Q: An arginine sits amid hydrophobic side chains on one face of this RNA-binding S4 domain-containing protein, and an antibody Fv is modelled against it.

Target: MAHPDGAASDVPIRDASIRLGQFLKLAGLIDSGADAKSVISDGLVRVNGDVETRRGRQLRGGDVVVFDGRGARVTAG

Starting Fv: VH: QVQLVQSGAEVKKPGASVKVSCKASGYTFTSYVQHWVRQAPGQGLEWIGEFWIGYYNPNYNEKFKSKATMTVDTSTNTAYMELSSLRSEDTAVYYCASSWNVYFFSKIDYWGQGTLVTVSS VL: DIQMTQSPSSLSASVGDRVTITCSASSSLSRRYWYQQKPGKAPKLLIYDTDKTQSGVPSRFSGSGSGTDYTFTISSLQPEDIATYYCQQGMGPPLTFGQGTKVEIK

Predicted complex (target, then binder):
Amino acid sequence: MAHPDGAASDVPIRDASIRLGQFLKLAGLIDSGADAKSVISDGLVRVNGDVETRRGRQLRGGDVVVFDGRGARVTAG
Amino acid sequence: QVQLVQSGAEVKKPGASVKVSCKASGYTFTSYVQHWVRQAPGQGLEWIGEFWIGYYNPNYNEKFKSKATMTVDTSTNTAYMELSSLRSEDTAVYYCASSWNVYFFSKIDYWGQGTLVTVSS
Amino acid sequence: DIQMTQSPSSLSASVGDRVTITCSASSSLSRRYWYQQKPGKAPKLLIYDTDKTQSGVPSRFSGSGSGTDYTFTISSLQPEDIATYYCQQGMGPPLTFGQGTKVEIK
Repeated sequence: MAHPDGAASDVPIRDASIRLGQFLKLAGLIDSGADAKSVISDGLVRVNGDVETRRGRQLRGGDVVVFDGRGARVTAG
Repeated sequence: QVQLVQSGAEVKKPGASVKVSCKASGYTFTSYVQHWVRQAPGQGLEWIGEFWIGYYNPNYNEKFKSKATMTVDTSTNTAYMELSSLRSEDTAVYYCASSWNVYFFSKIDYWGQGTLVTVSS
Repeated sequence: DIQMTQSPSSLSASVGDRVTITCSASSSLSRRYWYQQKPGKAPKLLIYDTDKTQSGVPSRFSGSGSGTDYTFTISSLQPEDIATYYCQQGMGPPLTFGQGTKVEIK
């Protein structure tokens, strides 16, 4: 099988931006039992390829968030 | 098909540096996450870091931040890792490896053949 | 760092035996990846996302688990399965591997 093109879930937001901690939950990137604050502060989340440690980081359309081998892209609502 | 071809074995003295190359082919280089992993003789696998090629962003294992420098050359589809201030405990096989896209960065699909770096005192 | 503990460190089994390797992590949220490494060769991905089989991998290889405890199973051991097997967590950074399990044929 040829490698499929990678596809993130496009996750629309209602406002112009969303905080990283809220987006992890909205996109389903945090499984049950995960605490968004701790996984972010521990440096386990990447935004656009950079490790991000602030759960209040504002995300806008086009931003790519990955955690634990899964990812999502923010889209405008 | 994706291939990762690494440069040949190196023998170095303590204090020297070495630069290992990893040439990729078969898919768009910039859509991959490039990893470097080492394996000392008789030992397990140890992740050195990753490079998000399309974003030109490296992330290092803290243990290796002062030892390894990862770079890429997108014009030649080649990743590099330079190891500095070599010591005998840096003797290992160094693998380049890749995840086929950024959303599955933890799934390491493809591995180079490995480059043995021997540091002899 | 998320610590990975594989058990056992080595095993010997007969052709046709069911082989089970466990991988425990210091965190309950990490998915598991399993690699096969034959002597002198690079690792080869067998299982990703805990229970999904990489294309081209024989069906006798499987993975399962949740929380902190994950298993890798070879349902019927074959001579070509002699290798060291590594589990990996993918939450990182750093990405970390178990110490490996050497599988031999009696």

How should I read the results?

A: Every structure and outcome here is computed, and nothing about binding is measured. HC and LC mark the antibody's heavy and light chains, each numbered sequentially. Residues without either label are the target's, including that arginine, Arg46. Each mutant is built on the best design so far and compared with it.

Q: What do HC Tyr27Phe, HC Phe105Glu, LC Tyr33Leu and LC Asp49Gln do together?

A: HC Phe105 rests against Arg46 and Val66, LC Tyr33 grazes Gly69, and the other two make no lasting contact. The mutant is predicted to be harmful. HC Glu105 forms a salt bridge with Arg46 but leaves Val66, and the pose shifts. Lost hydrophobic packing may outweigh the charge pair, though the mutations are not separated.

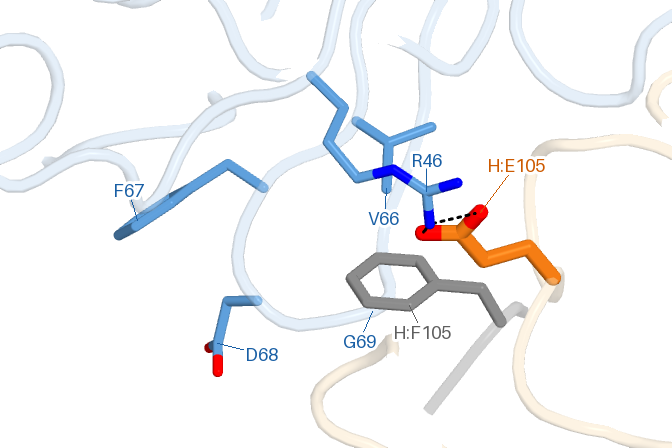
HC Phe105Glu is shown near Arg46 and Val66, with the old side chain gray, the new one orange and target residues blue. Dashes in these pictures mark polar contacts in a single prediction; only those that persist from model to model count as bonds in the text.

Q: What about HC Asn57Asp, LC Leu29Lys and LC Gly90Lys?

A: HC Asn57 hydrogen-bonds to the Asn48 backbone and lies against Gly49. Both LC residues brush Asp68, and LC Gly90 also skims Gly69. This mutant is far inferior by the score, with no reliable pose. Placing an acid near Asp50 is one possible cause.

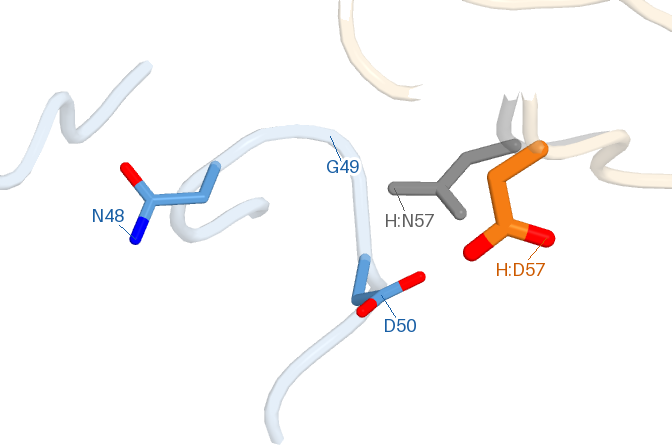
HC Asn57Asp is overlaid on the earlier pose beside Asn48, Gly49 and Asp50.

Q: And HC Phe105Leu alone?

A: This replaces the ring lying on Arg46 and Val66, and is predicted to be harmless, with no real gain. Leucine keeps both contacts and adds a backbone hydrogen bond with Gly69, so a nonaromatic hydrophobe seems sufficient. The starting design stays.

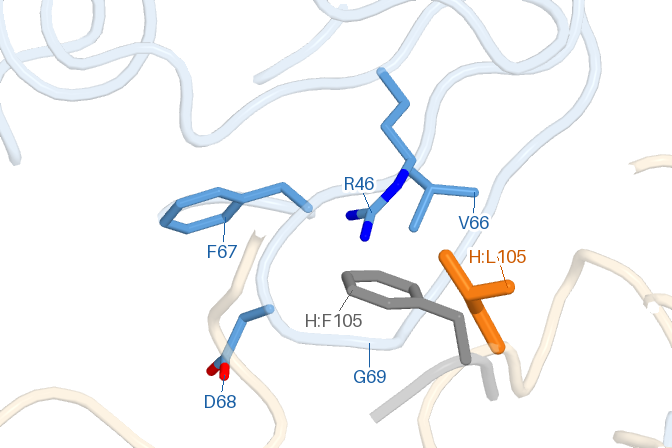
HC Phe105Leu appears with Arg46, Val66 and Gly69.

Q: How does HC Glu50Gly fare?

A: HC Glu50 lies against Arg46 and forms a salt bridge with it. Removing the side chain is predicted to be harmful. Glycine makes no lasting contact, the pose moves, and HC Trp52 loses Arg46, Gly49 and Val66. The charge pair probably holds the neighbouring packing in place.

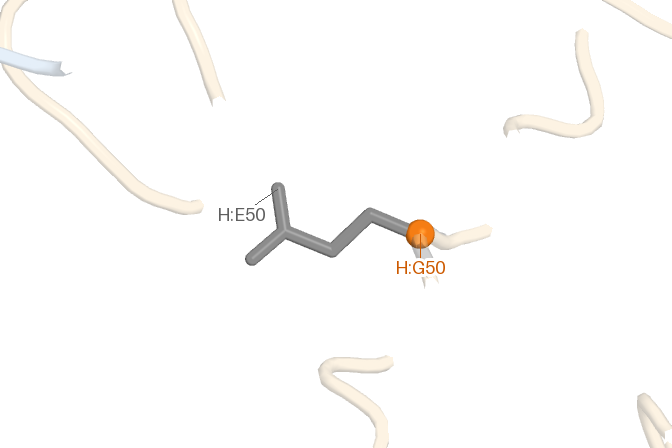
HC Glu50Gly is shown with the old binder overlaid on the new pose and no target residue near enough to draw.

Q: Suppose we combine HC Phe104Arg, LC Ser55Asn and LC Gly92Pro.

A: The originals make only glancing contacts: HC Phe104 with Gly69, LC Ser55 with Met1, and LC Gly92 with Leu44 and Arg46. By the score, the mutant is inferior. The proline settles on Leu44 and the arginine only grazes Asp5 and Gly69, while HC Trp52 and LC Pro93 both lose Arg46. Proline may reshape its loop, but that is not isolated.

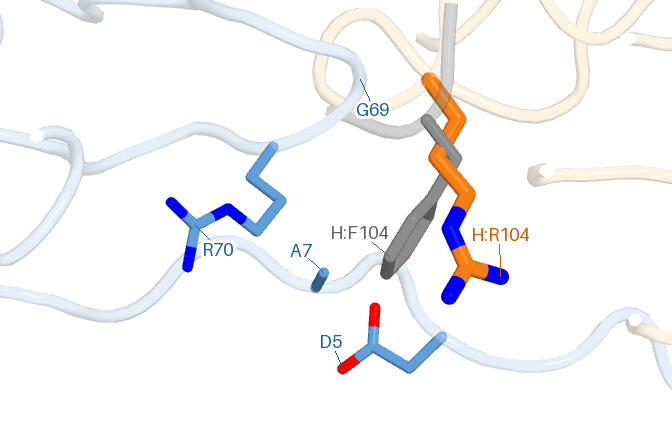
HC Phe104Arg is drawn with Asp5, Ala7, Gly69 and Arg70.

Q: What happens with HC Val102Gly, HC Tyr103Gln, HC Phe104Pro and LC Asp49Ser?

A: HC Tyr103 covers Ala8, Val64 and Gly71. HC Val102 brushes Val66, HC Phe104 brushes Gly69, and LC Asp49 has no steady partner. The set is predicted to be very harmful, and no dependable pose emerges. Stripping hydrophobic surface from CDR-H3 while changing its backbone flexibility could explain it.

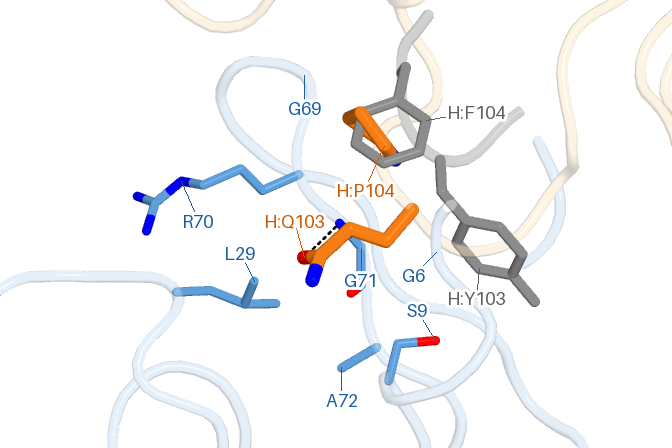
HC Tyr103Gln and HC Phe104Pro are shown near Gly69, Arg70 and Gly71.

Q: Does HC Asp109Asn matter?

A: The aspartate only skims His3. The mutation is predicted to be harmless and leaves the best design so far in place. Asparagine skims Asp5 instead, so this charge appears to matter little.

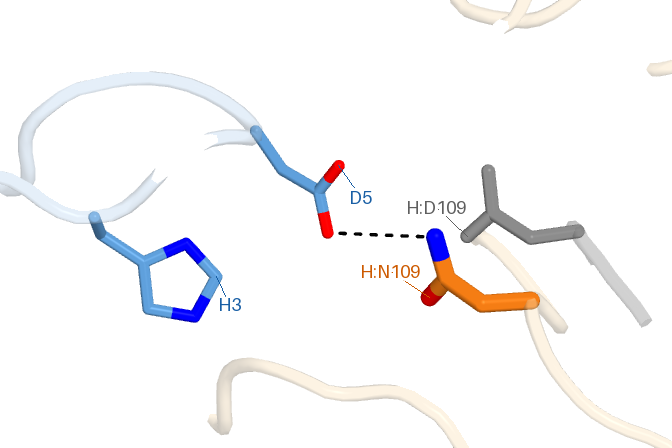
HC Asp109Asn appears with His3 and Asp5.

Q: What about HC Tyr55Thr?

A: The tyrosine leans on Asn48. Threonine is inferior by the score, even though it keeps that contact and adds a hydrogen bond to the Asn48 backbone. The contacts do not explain the loss.

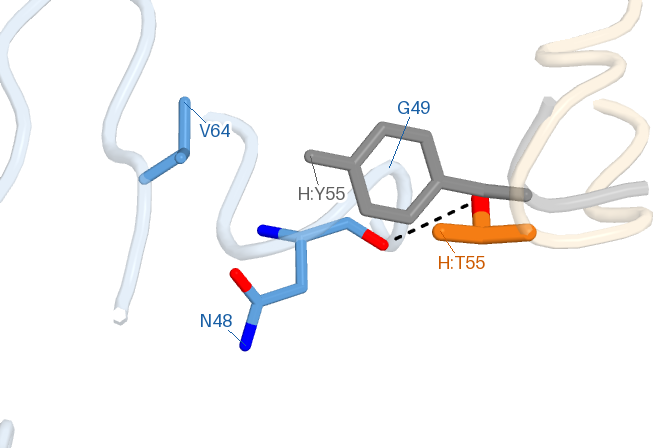
HC Tyr55Thr is drawn beside Asn48, Gly49 and Val64.

Q: And HC Tyr55Trp with HC Tyr103Gln, LC Ser30Ala and LC Pro93Ser?

A: HC Tyr55 meets Asn48, and HC Tyr103 meets Ala8, Val64 and Gly71. LC Ser30 grazes Asp68, while LC Pro93 sits on Leu44 and Arg46. The combination is predicted to be very harmful, leaving the pose uncertain. Both mutants carrying HC Tyr103Gln lose their pose, which makes it a suspect, but it never appears alone.

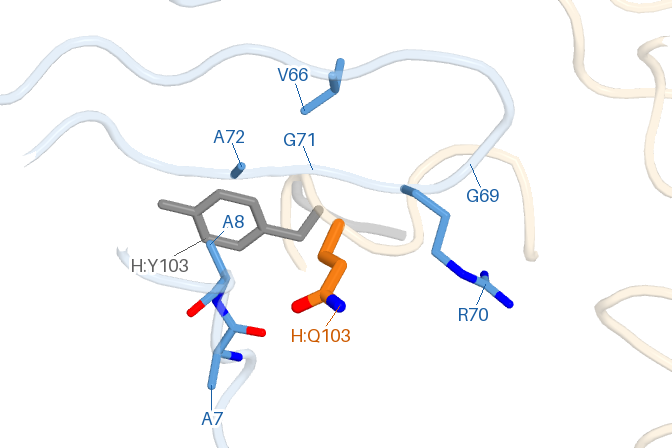
HC Tyr103Gln is overlaid on the earlier pose near Ala8, Val66 and Gly71.

Q: How do HC Trp52Gln, HC Lys107His, LC Met91Lys and LC Gly92Met fare?

A: HC Trp52 spans Arg46, Gly49 and Val66, and LC Met91 nestles against Leu44, Phe67 and Asp68. HC Lys107 brushes His3, and LC Gly92 brushes Leu44 and Arg46. The result is far inferior by the score, without a trustworthy pose. Losing the broad tryptophan ring is a plausible contributor.

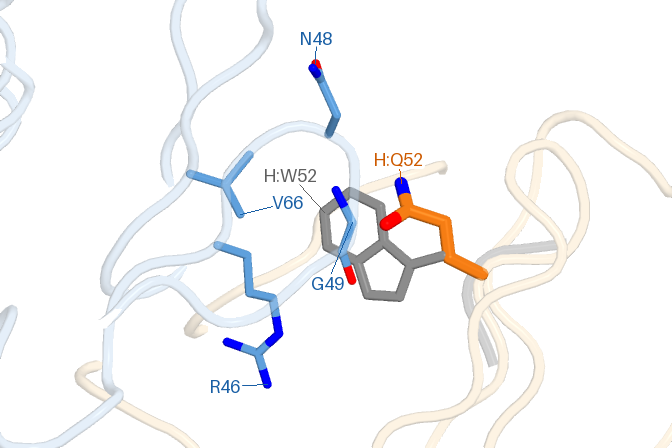
HC Trp52Gln is overlaid on the earlier pose with Arg46, Asn48, Gly49 and Val66.

Q: What do HC Val102Arg, HC Ser106Leu and LC Arg31Ser do?

A: HC Val102 grazes Val66, HC Ser106 grazes Gly69, and LC Arg31 presses against the like-charged Arg70. The mutant is far superior by the score and becomes the best design so far.

In a shifted pose, HC Arg102 forms a salt bridge with Asp10 and a backbone hydrogen bond with Ser9, though it lies against the positive Arg73. HC Leu106 covers Val66, Gly69 and Arg70, bonding backbone to backbone with Gly69. LC Ser31 hydrogen-bonds with Asp68. Added packing and relief of the repulsion at Arg70 may both contribute.

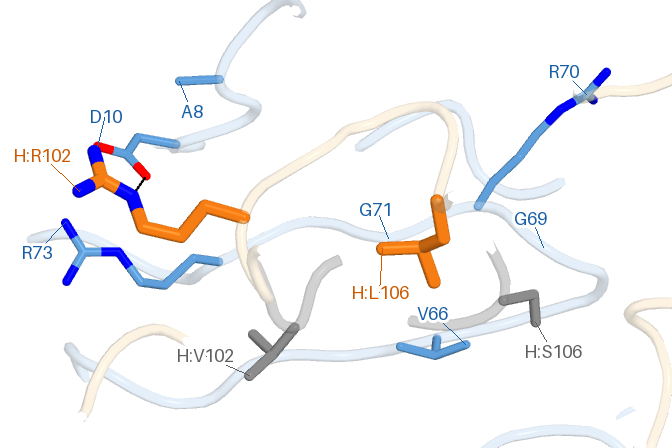
HC Val102Arg and HC Ser106Leu are shown near Asp10, Val66, Gly69 and Arg73, with the old binder overlaid on the new pose.

Q: From there, what about HC Arg102Pro, HC Lys107Arg, LC Ser31Gly and LC Met91Tyr?

A: HC Arg102 engages Ser9, Asp10 and Arg73, and HC Lys107 skims Asp5. LC Ser31 bonds with Asp68, and LC Met91 rests on Leu44 and Asp68. These mutations are predicted to be very harmful, and no convincing pose results. Proline lacks a backbone NH and glycine lacks serine's hydroxyl, so lost hydrogen bonds may be involved.

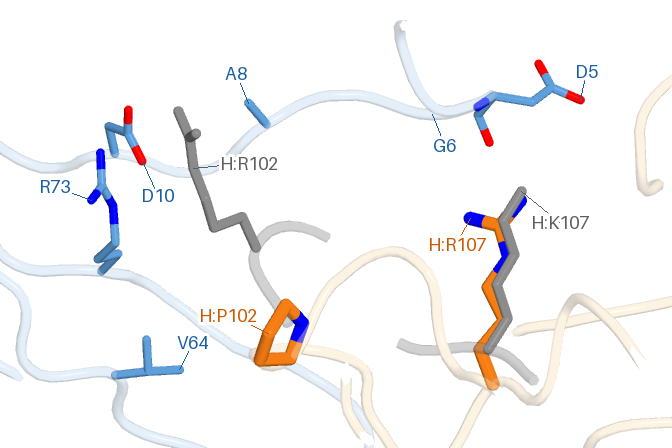
HC Arg102Pro and HC Lys107Arg are overlaid on the earlier pose near Asp5, Asp10 and Arg73.

Q: And LC Gly90Phe by itself?

A: The glycine only brushes Asp68 and Gly69. Phenylalanine is predicted to be helpful and is carried forward. It lies against Gly69 and makes a backbone hydrogen bond with it, while LC Met91 regains Phe67 and LC Pro93 reaches Val51. Having no side chain, Gly69 probably lets the larger residue come close.

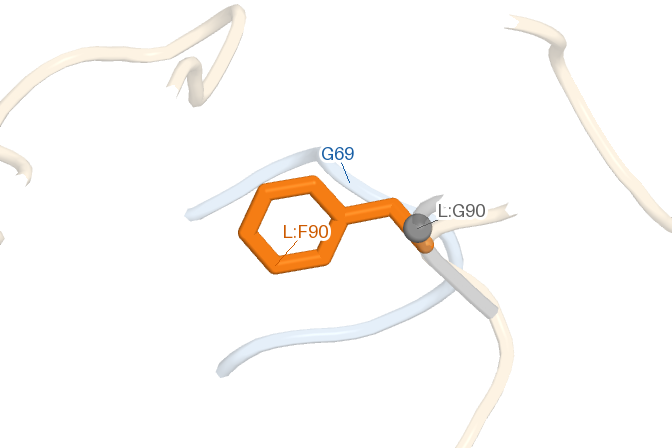
LC Gly90Phe is drawn beside Gly69.

Q: What comes of HC Glu50Asp, HC Asn59Gly, HC Tyr103Phe and LC Ser31Leu?

A: HC Glu50 pairs with Arg46, HC Asn59 bonds to the Gly49 backbone, and LC Ser31 bonds with Asp68. HC Tyr103 now just skims Ser9 and Gly71. By the score, this mutant is far inferior, and its pose is unresolved. The shorter acid may miss Arg46, and glycine and leucine cannot make side-chain hydrogen bonds, but no single cause stands out.

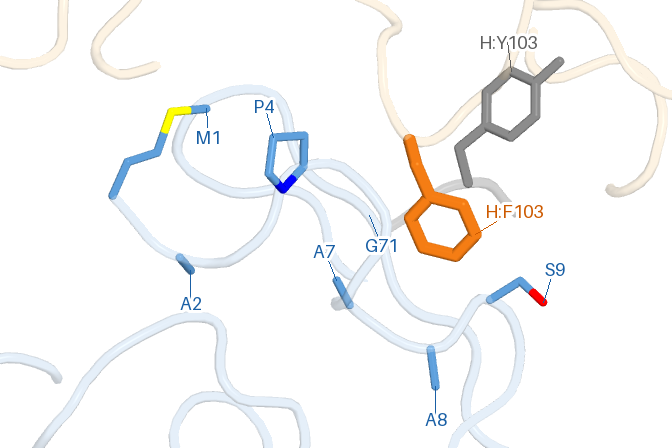
HC Tyr103Phe appears with Ala7, Ala8, Ser9 and Gly71.

Q: What about HC Gly54Glu, HC Asn57Lys, LC Ser30Tyr and LC Met91Arg?

A: HC Gly54 has no lasting contact, and HC Asn57 hydrogen-bonds with Asp50 and the Asn48 backbone. LC Ser30 grazes Asp68, and LC Met91 lies on Leu44, Phe67 and Asp68. The mutant is superior by the score, and all its mutations are kept.

HC Lys57 forms a salt bridge with Asp50. LC Arg91 keeps methionine's packing and adds a salt bridge with Asp68. LC Tyr30 spreads over Ile30, Asp31, Phe67, Asp68 and Arg70, hydrogen-bonding to the Asp31 backbone. HC Glu54 finds no partner, and HC Arg102 loses its bridge to Asp10. Matched charges and wider packing probably account for the gain, though the credit cannot be divided.

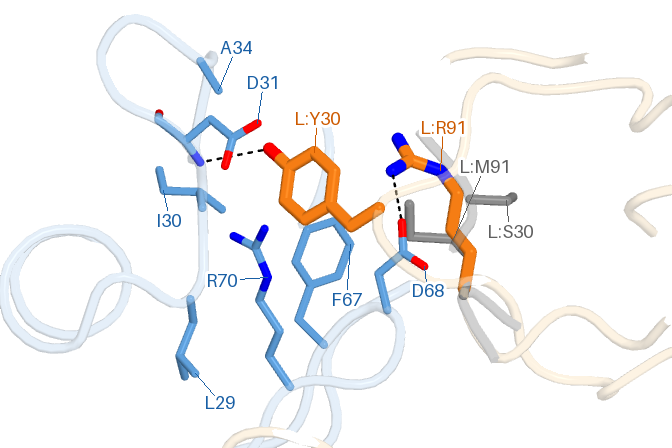
LC Ser30Tyr and LC Met91Arg are shown near Ile30, Asp31, Phe67 and Asp68, with the old binder overlaid on the new pose.

Q: Which design is best overall?

A: That one, which is far superior to the start by the score and has a confidently predicted interface. It carries HC Gly54Glu, HC Asn57Lys, HC Val102Arg, HC Ser106Leu, LC Ser30Tyr, LC Arg31Ser, LC Gly90Phe and LC Met91Arg.

Final Fv: VH: QVQLVQSGAEVKKPGASVKVSCKASGYTFTSYVQHWVRQAPGQGLEWIGEFWIEYYKPNYNEKFKSKATMTVDTSTNTAYMELSSLRSEDTAVYYCASSWNRYFFLKIDYWGQGTLVTVSS VL: DIQMTQSPSSLSASVGDRVTITCSASSSLYSRYWYQQKPGKAPKLLIYDTDKTQSGVPSRFSGSGSGTDYTFTISSLQPEDIATYYCQQFRGPPLTFGQGTKVEIK

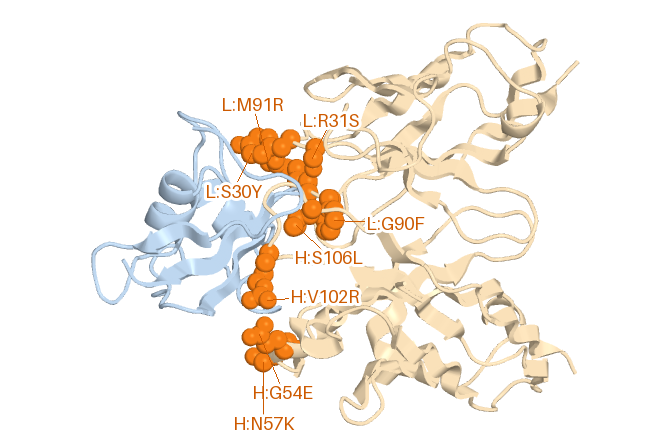
The final complex shows the target in pale blue, the binder in pale orange and the changed side chains as orange spheres.

Q: So what does this target want from a binder?

A: The predictions favor a glutamate at HC 50 facing Arg46, with HC Trp52 over Val64 and Val66 and HC Tyr55 against Asn48. Around the Asp68 to Gly71 turn, they favor hydrophobic packing and backbone hydrogen bonds from HC Leu106, LC Phe90 and the aromatics at HC 103 and 104. They also favor a tyrosine at LC 30, a small polar residue at LC 31, and long basic side chains at HC 57 and LC 91 facing Asp50 and Asp68. HC Arg102 belongs to the largest predicted gain, although its salt bridge does not persist.

The predictions argue against removing the HC 50 side chain or shrinking HC 55 to threonine. More tentatively, since these mutations come in groups, they disfavor an acid near Asp50, an arginine at LC 31 against Arg70, proline at HC 102 or 104, and polar replacements for the rings at HC 52, 103 and 105.